The binder covered a stretch of surface on a GDSL-like lipase/acylhydrolase family protein from Kurthia, where a strand ran into a loop bearing leucine and proline. An acidic helix and lysine-bearing loops flanked this patch.

Target sequence: MKIVCFGDSLTARKEGYPKPMLTMMLSEKVKGHIYVNIGLPGNTTVSAREHLKSEVLEEHPDVVTILFGSNDCSETKQIPLSIYEENLAFFVKKIGPKKVILITPPPVDEHKQKYRTNARIHEYADAVQRVAAQYQCTCIDFFEHVYTQPDYEKLLVGKSDDGLHFGEKLYDQLSDLIADELRKREREAEKSLWRKMMDKL

Starting sequence of the 75-residue helical minibinder: MRIADLSPDEITAVYQDTYLRLQREQRRADAIGDPAAKRRNAEMSAYMDQLDEAIENQDYERLADVMQEALEYLR

Backbone model:
């Protein structure tokens, strides 16, 4: 399979490694696939919409992960919730709902973060859930996954220690969540091949 | 073109275009995989890191210099 990871700095972040951690860890956890990282620091659903065709659709992906929201909800970008939701729906429709894994934006450490709050991020995470329900596509609730862990702020510590750009520990968890979904898709592809072989008379 | 002549939206667009071009060339270098391609990949990663640092520090003079160097490198 070709897997495209579409997002912002949380998708692009290298955290001291020579390659982005997310796709590096995914390639180690689920081998035999092509991983393309289309993480763009500062990206919002508005700016990402301009790159969808050239950077995502023309790669002809089998699976696309979509992780936006941390910038969209921020005081510096201020993309309205309704526009964020509309743009996510646009991505799902253009890519194809069966190919999409939507991922909710993670919480932040509010003691360190000046530009966004967990209450506001949660509103954007809810919009992701609504789009996933509307189009019956896979949704990984990464916000809930992190927010419900004891001392979750410690998981948000990365090289910048800014309460947003997390490090290796949380990339390991995020890549596990995505890897589990990729393994499900591998098993479904194998079952489909078996069914075709049996149907050949 | 000068950073001082760009609106905030134009600065963002140039920054994102530069980053995307570096990413595309990194994928090409990964596919080649020889020692020269690995060196080019490391240089492109260094440009991407410098762009991120300049944005984080609001150092727009540095940002303009790095973007110009990266775009010339890609030519």
């Amino acid at each position: 399979m070709k897997i495209v990871c579409f997002g912002d700095s949380l998708t692009a972040r290298k955290e001291g490694y020579p390659k982005p951690m997310l796709t590096m860890m995914l390639s180690e956890k689920v081998k035999g696939h092509i991983y393309v990282n289309i993480g763009l620091p500062g990206n919002t659903t508005v700016s990402a919409r301009e790159h969808l065709k050239s950077e995502v659709l023309e790669e002809h992906p089998d699976v696309v992960t979509i992780l936006f929201g941390s910038n969209d909800c921020s005081e510096t970008k201020q993309i309205p919730l309704s526009i964020y939701e509309e743009n996510l729906a646009f991505f799902v429709k253009k890519i194809g709902p069966k190919k999409v894994i939507l991922i909710t934006p993670p919480p932040v450490d509010e003691h360190k973060q000046k530009y966004r709050t967990n209450a506001r991020i949660h509103e954007y995470a809810d919009a992701v859930q609504r789009v996933a329900a509307q189009y019956q596509c896979t949704c990984i609730d990464f916000f809930e996954h992190v927010y419900t862990q004891p001392d979750y702020e410690k998981l948000l510590v990365g090289k910048s220690d800014d309460g947003l750009h997390f490090g290796e520990k949380l990339y390991d968890q995020l890549s596990d969540l995505i890897a589990d979904e990729l393994r499900k898709r591998e098993r479904e592809a194998e079952k489909s091949l078996w069914r075709k072989m049996m149907d050949k008379l | 073109m000068r950073i001082a002549d760009l609106s905030p939206d134009e600065i963002t667009a140039v920054y994102q275009d530069t980053y995307l071009r570096l990413q595309r060339e990194q994928r090409r270098a990964d596919a080649i995989g020889d020692p020269a391609a690995k060196r080019r990949n490391a240089e492109m990663s260094a440009y991407m890191d410098q762009l991120d640092e300049a944005i984080e520090n609001q150092d727009y003079e540095r940002l303009a210099d790095v973007m110009q160097e990266a775009l010339e490198y890609l030519r």

All structures and binding changes described here were computed from predicted interfaces, and none was measured. Each round made replacements in the parent sequence, the best design up to that point, and only an improvement was carried forward.

## Round 1: Gln23 and Arg27

Threonine in place of Gln23 and glutamate in place of Arg27, within the binder's contact region, were predicted to disfavor binding strongly. Gln23 had hydrogen-bonded to the backbone of target Gly39, while Arg27 had rested on target Val36 and formed salt bridges with Glu55 and Glu59. The variant could not be placed reliably, so lost reach and charge repulsion remained inferences.

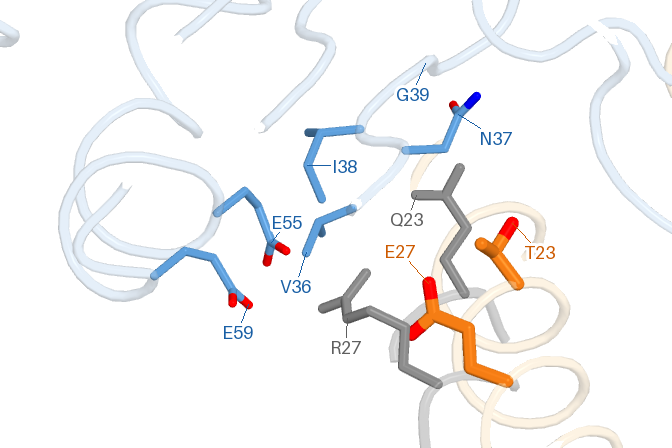
Glutamate in place of Arg27 and threonine in place of Gln23 (old side chains gray, new orange), near target Val36, Gly39, Glu55 and Glu59 (blue). In every panel, a dashed line is a polar contact in that particular model; the discussion ignores those that don't recur across predictions.

## Round 2: Arg27

Swapped into the parent sequence, serine in place of Arg27 severely impaired predicted binding. No dependable complex emerged, but a short, neutral serine presumably could neither cover target Val36 nor pair with the target's glutamates.

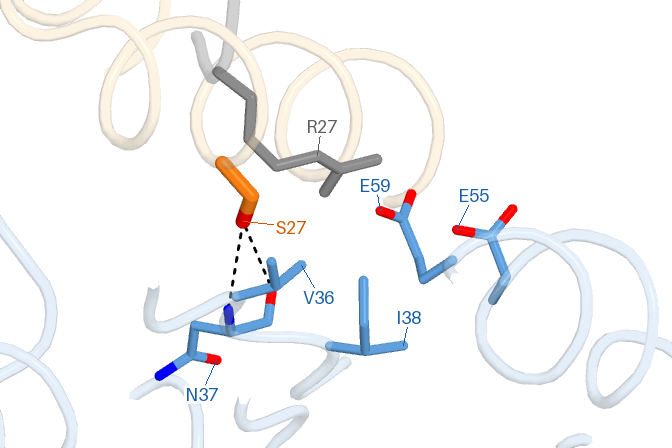
Serine in place of Arg27, near target Val36, Glu55 and Glu59.

## Round 3: Tyr19 and Arg27

Once phenylalanine was introduced in place of both Tyr19 and Arg27, the design was expected to be a weaker binder. Tyr19 had lain against target Leu40 and Pro41. The replacements removed its hydroxyl and the charge of Arg27 together, and with the new geometry uncertain, this round could not separate their effects.

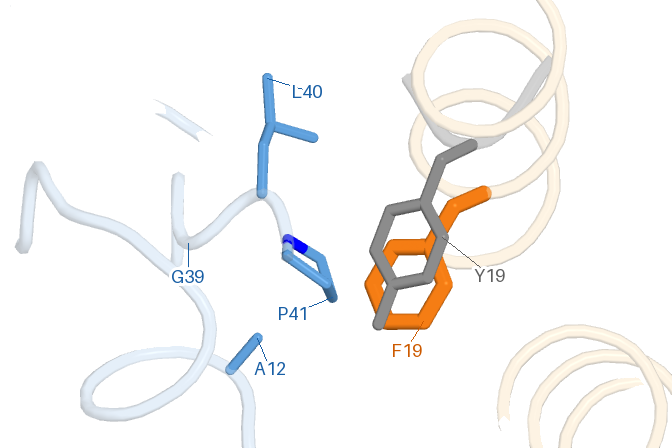
Phenylalanine in place of Tyr19, near target Leu40 and Pro41.

## Round 4: Gln23 and Arg27

With serine in place of Gln23 and histidine in place of Arg27, affinity was estimated to be lower than that of the parent sequence. The binding mode was unresolved. Both new side chains were shorter and may have fallen short of the target's Gly39 backbone and acidic helix.

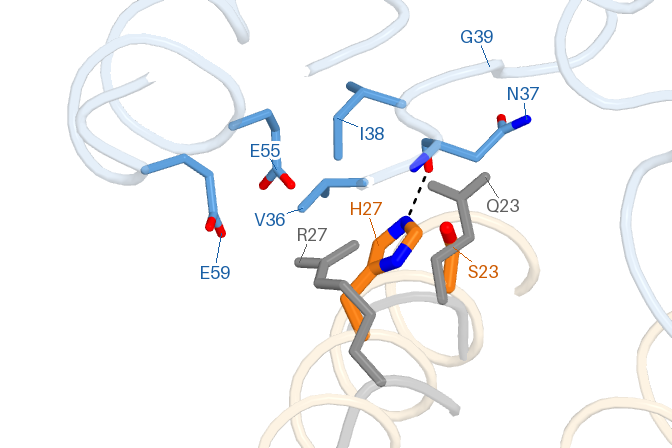
Histidine in place of Arg27 and serine in place of Gln23, near target Val36, Gly39, Glu55 and Glu59.

## Round 5: Arg27 and Met48

When introduced into this binder, tryptophan in place of both Arg27 and Met48 greatly impaired modelled binding. Met48 had only grazed target Lys14, whereas Arg27 had held two salt bridges. Lost charge or added bulk could have been responsible, but no trustworthy structure distinguished them.

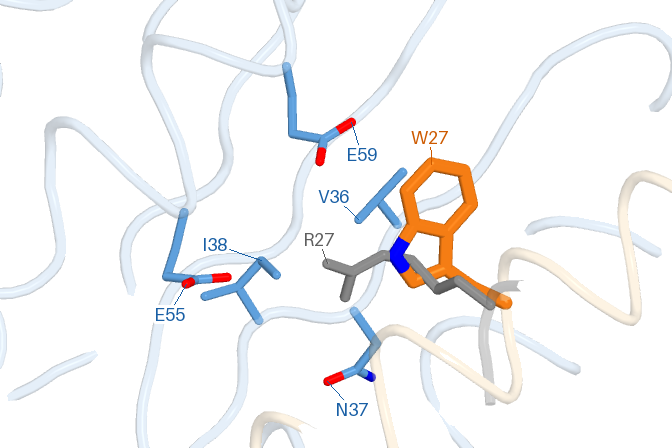
Tryptophan in place of Arg27, near target Val36, Glu55 and Glu59.

## Round 6: Gln16 and Gln23

Leucine in place of Gln16 and tyrosine in place of Gln23, both on the binder's first helix, were computed to disfavor binding heavily. Gln16 had leaned on target Leu40. The new contacts were undetermined, though a rigid tyrosine ring may have been ill suited to the backbone hydrogen bond that Gln23 had made.

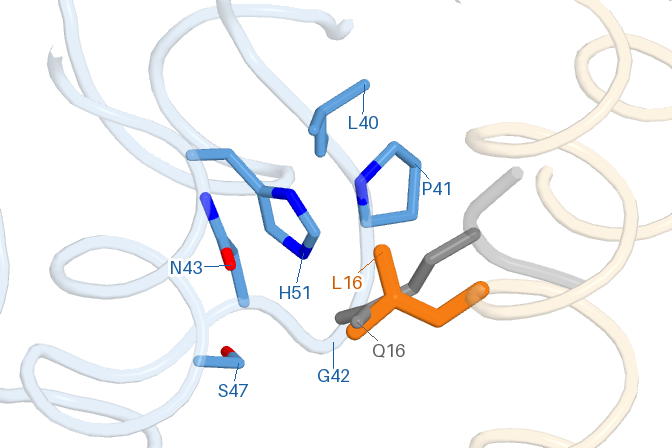
Leucine in place of Gln16, near target Leu40, Pro41 and His51.

## Round 7: Leu20 and Arg27

Swapped into the parent sequence, tyrosine in place of Leu20 and valine in place of Arg27 impaired predicted binding. Leu20 had nestled among target Leu40, His51 and Glu55. Tyrosine may have crowded that space while valine gave up arginine's reach and charge, although the complex was too uncertain to confirm either.

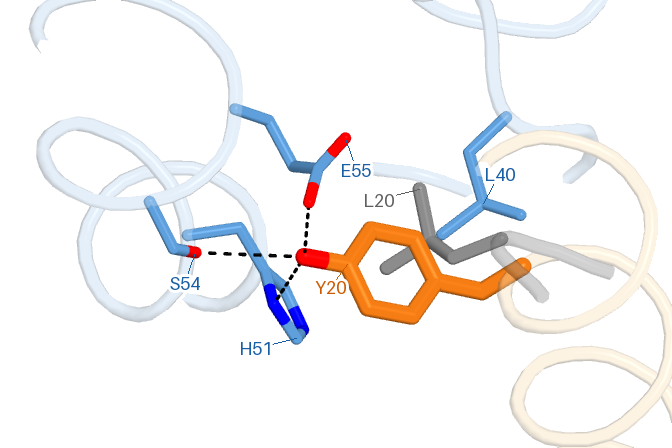
Tyrosine in place of Leu20, near target Leu40, His51 and Glu55.

## Round 8: Leu20 and Gln23

Once asparagine stood in place of Leu20 and lysine in place of Gln23, the design was modelled as a much weaker binder. No convincing bound arrangement was found. Asparagine probably sacrificed nonpolar packing, and lysine lacked the amide that lets glutamine both donate and accept hydrogen bonds.

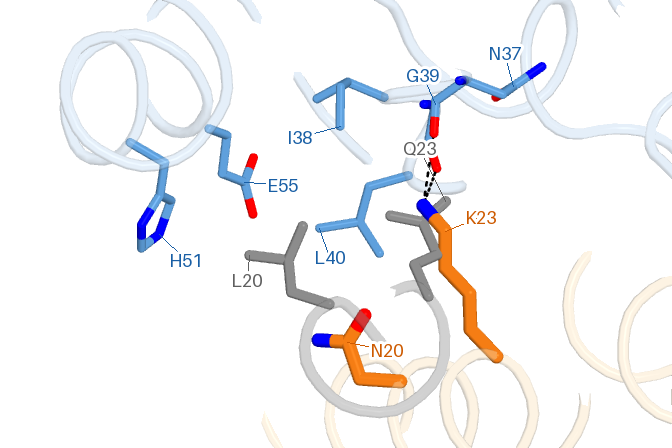
Lysine in place of Gln23 and asparagine in place of Leu20, near target Gly39, Leu40, His51 and Glu55.

## Round 9: Met67

With alanine in place of Met67, affinity was estimated to be far higher than that of the parent sequence. Neither residue, on the binder's third helix, kept contact with the target, yet the interface shifted. Binder Tyr15 exchanged packing on target Pro41 for packing on Leu40 and a hydrogen bond to the Pro41 backbone, and binder Gln16 gained contact with target His51. Binder Arg27 lost its salt bridge to target Glu55, and binder Glu56 its hydrogen bond to target Ser160.

The smaller side chain may have let the helices settle differently, but the contacts did not establish a cause. Ala67 joined the parent sequence.

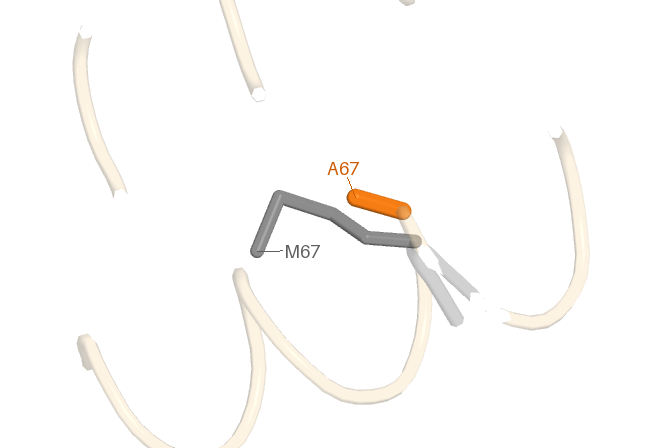
Alanine in place of Met67, with no target residue close enough to be drawn.

## Round 10: Arg27

When introduced into the new parent sequence, proline in place of Arg27 sharply impaired computed binding. Arg27 had still rested on target Val36. The variant's placement was unreliable, but proline, which lacks a backbone amide hydrogen, could have distorted the first helix as well as removing that contact.

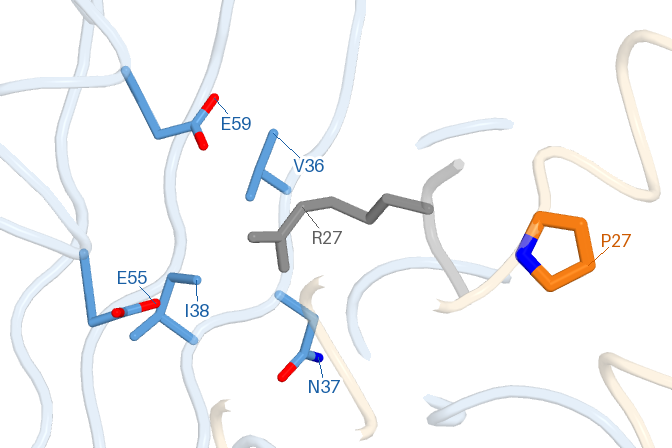
Proline in place of Arg27, laid onto the earlier design's pose, near target Val36, Glu55 and Glu59.

## Round 11: Leu20 and Asp49

Proline in place of Leu20 and alanine in place of Asp49 were predicted to disfavor binding strongly. Pro20 kept only Glu55 of leucine's three target partners, and binder Gln16 lost target His51. Ala49 gave up a marginal contact with target Lys14. Lost packing and helix strain were plausible causes, though neither replacement was tested alone.

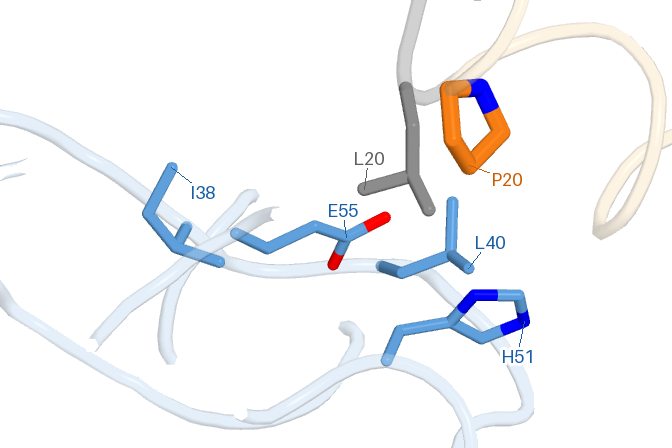
Proline in place of Leu20, near target Leu40, His51 and Glu55.

## Round 12: Arg27 and Glu56

Swapped into the parent sequence, glutamate in place of Arg27 and aspartate in place of Glu56 greatly impaired modelled binding. Glu27 merely brushed target Val36 and Asn37, and may have been repelled by the acidic helix. Glu56 had lain near the like charge of target Asp162, while Asp56 just reached target His165. Any relief of repulsion there was evidently outweighed.

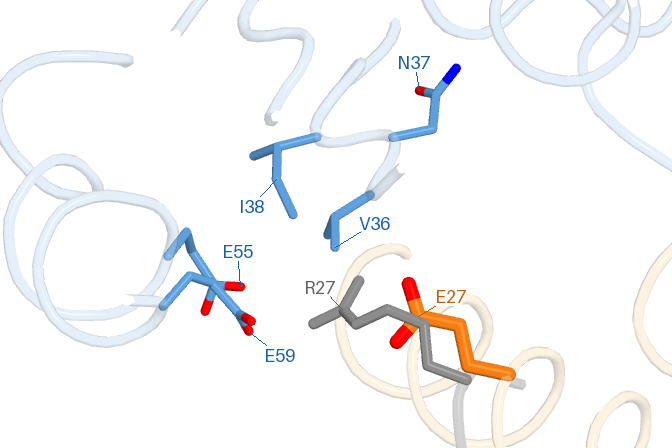
Glutamate in place of Arg27, near target Val36, Asn37, Glu55 and Glu59.

## Round 13: Leu20

Once serine was introduced in place of Leu20, the design was expected to be a far weaker binder. Three packing partners gave way to a glancing contact with target Leu40. Binder Tyr15 and Gln16 lost the contacts gained in round 9, with Tyr15 returning to pack on target Pro41. A hydrogen bond from Gln16 to the Pro41 backbone and a restored bridge from binder Arg27 to target Glu55 did not compensate, suggesting that leucine's nonpolar bulk helped seat the helix.

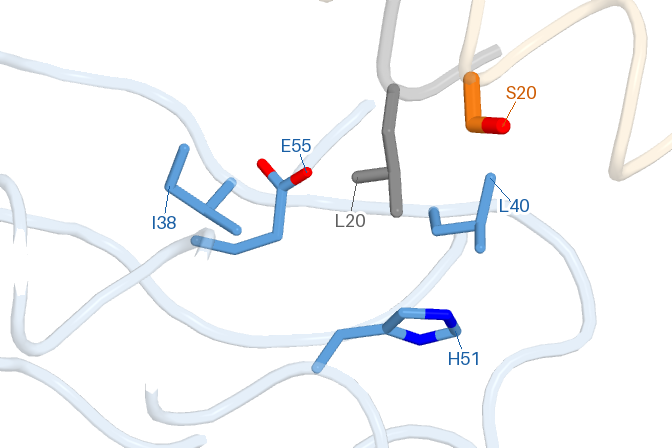
Serine in place of Leu20, near target Leu40, His51 and Glu55.

## Round 14: Tyr19

With serine in place of Tyr19, affinity was estimated to be far below that of the parent sequence. The complex could not be modelled with confidence, but removing the ring probably left target Leu40 and Pro41 poorly covered.

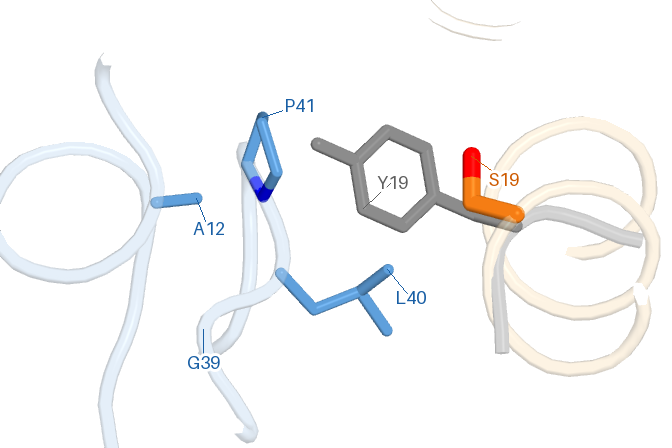
Serine in place of Tyr19, near target Leu40 and Pro41.

## Round 15: Tyr19

When introduced alone, phenylalanine in place of Tyr19 had essentially no effect on predicted binding. It lay against target Leu40 and Pro41 as tyrosine had, implying that the ring mattered more than the hydroxyl. This also pointed to the Arg27 replacement as the liability in round 3, albeit in a different parent sequence. Tyr19 was retained.

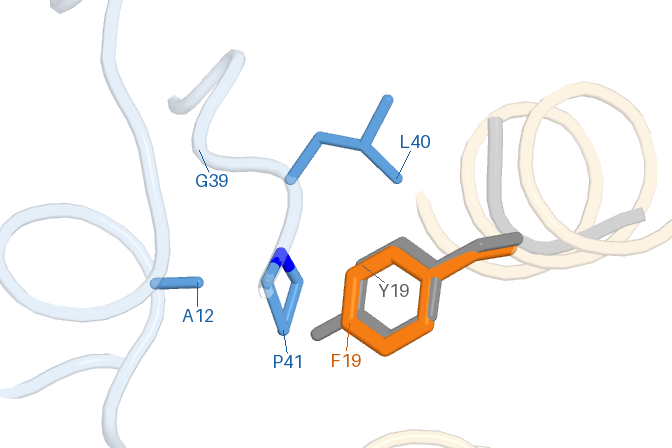
Phenylalanine in place of Tyr19, near target Ala12, Gly39, Leu40 and Pro41.

## Round 16: Gln26 and Asn41

Glutamate in place of Gln26 and serine in place of Asn41, on the binder's first and second helices respectively, were computed to favor binding. Neither original residue had made a lasting target contact. Glu26 now formed a salt bridge with target Lys19, and Ser41 hydrogen-bonded to the same lysine, while binder Ser45 gained a backbone hydrogen bond with target Lys14. Engaging these basic loop residues probably explained the gain, although the credit could not be divided. Both replacements entered the parent sequence.

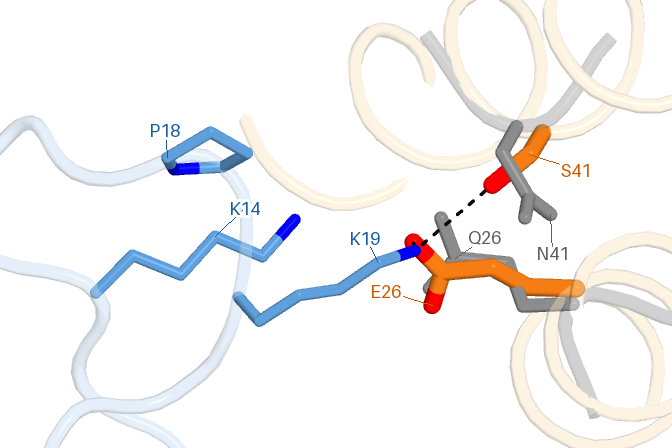
Glutamate in place of Gln26 and serine in place of Asn41, near target Lys14, Pro18 and Lys19.

## Round 17: Tyr19 and Glu56

Swapped into the parent sequence, histidine in place of Tyr19 and aspartate in place of Glu56 severely impaired predicted binding. The smaller, more polar His19 kept target Leu40 but lost Pro41. Glu56 had by now formed a salt bridge with target Arg13, which the shorter Asp56 did not maintain. Target Pro41 also lost contact with binder Ile55, and its hydrogen bond with binder Tyr15 reverted to packing. Either replacement could have contributed.

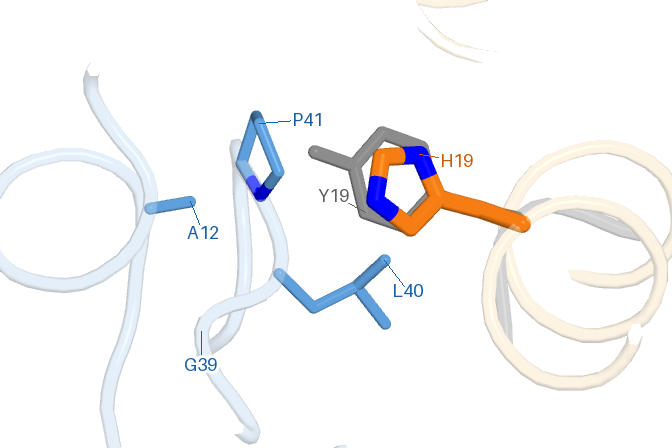
Histidine in place of Tyr19, near target Leu40 and Pro41.

## The resulting design

The best design came from round 16 and was predicted to bind far better than the start. It carried glutamate in place of Gln26, serine in place of Asn41 and alanine in place of Met67.

Final sequence: MRIADLSPDEITAVYQDTYLRLQREERRADAIGDPAAKRRSAEMSAYMDQLDEAIENQDYERLADVAQEALEYLR

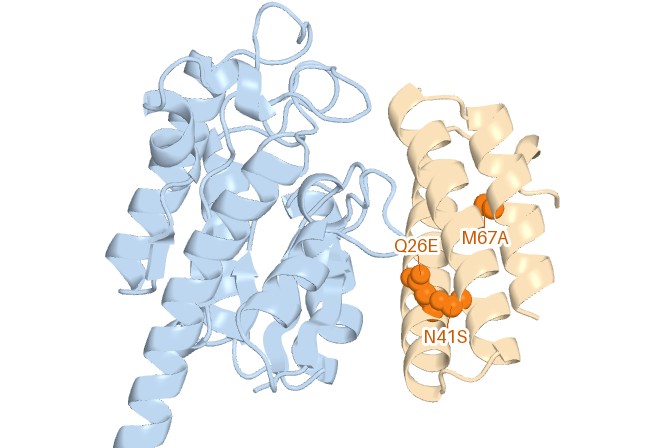
The whole final complex, with the target pale blue, the binder pale orange and side chains that differ from the start as orange spheres.

In this confidently modelled interface, the binder's first helix supplied the central contacts. The predictions favored tyrosine or phenylalanine at binder position 19 over target Leu40 and Pro41, and leucine at 20 against target Leu40, His51 and Glu55, with binder Tyr15 and Gln16 alongside. They favored arginine at 27, which covered target Val36 and paired with Glu59. Glutamine at 23 hydrogen-bonded to the target backbone at Asn37 and Gly39, though it was never replaced alone.

Around that center, the predictions favored complementary polar groups: glutamate at 26 together with serine at 41 for target Lys19, which binder Asp30 also engaged. Binder Arg24 paired with target Glu55, binder Ser45 and Asp49 with target Lys14, and binder Glu56 with target Arg13, although their separate contributions were untested. Away from the interface, alanine was preferred to methionine at 67. The changes to avoid, by these predictions, were small polar residues at 19 or 20, proline within the first helix, and any of the tested departures from arginine at 27.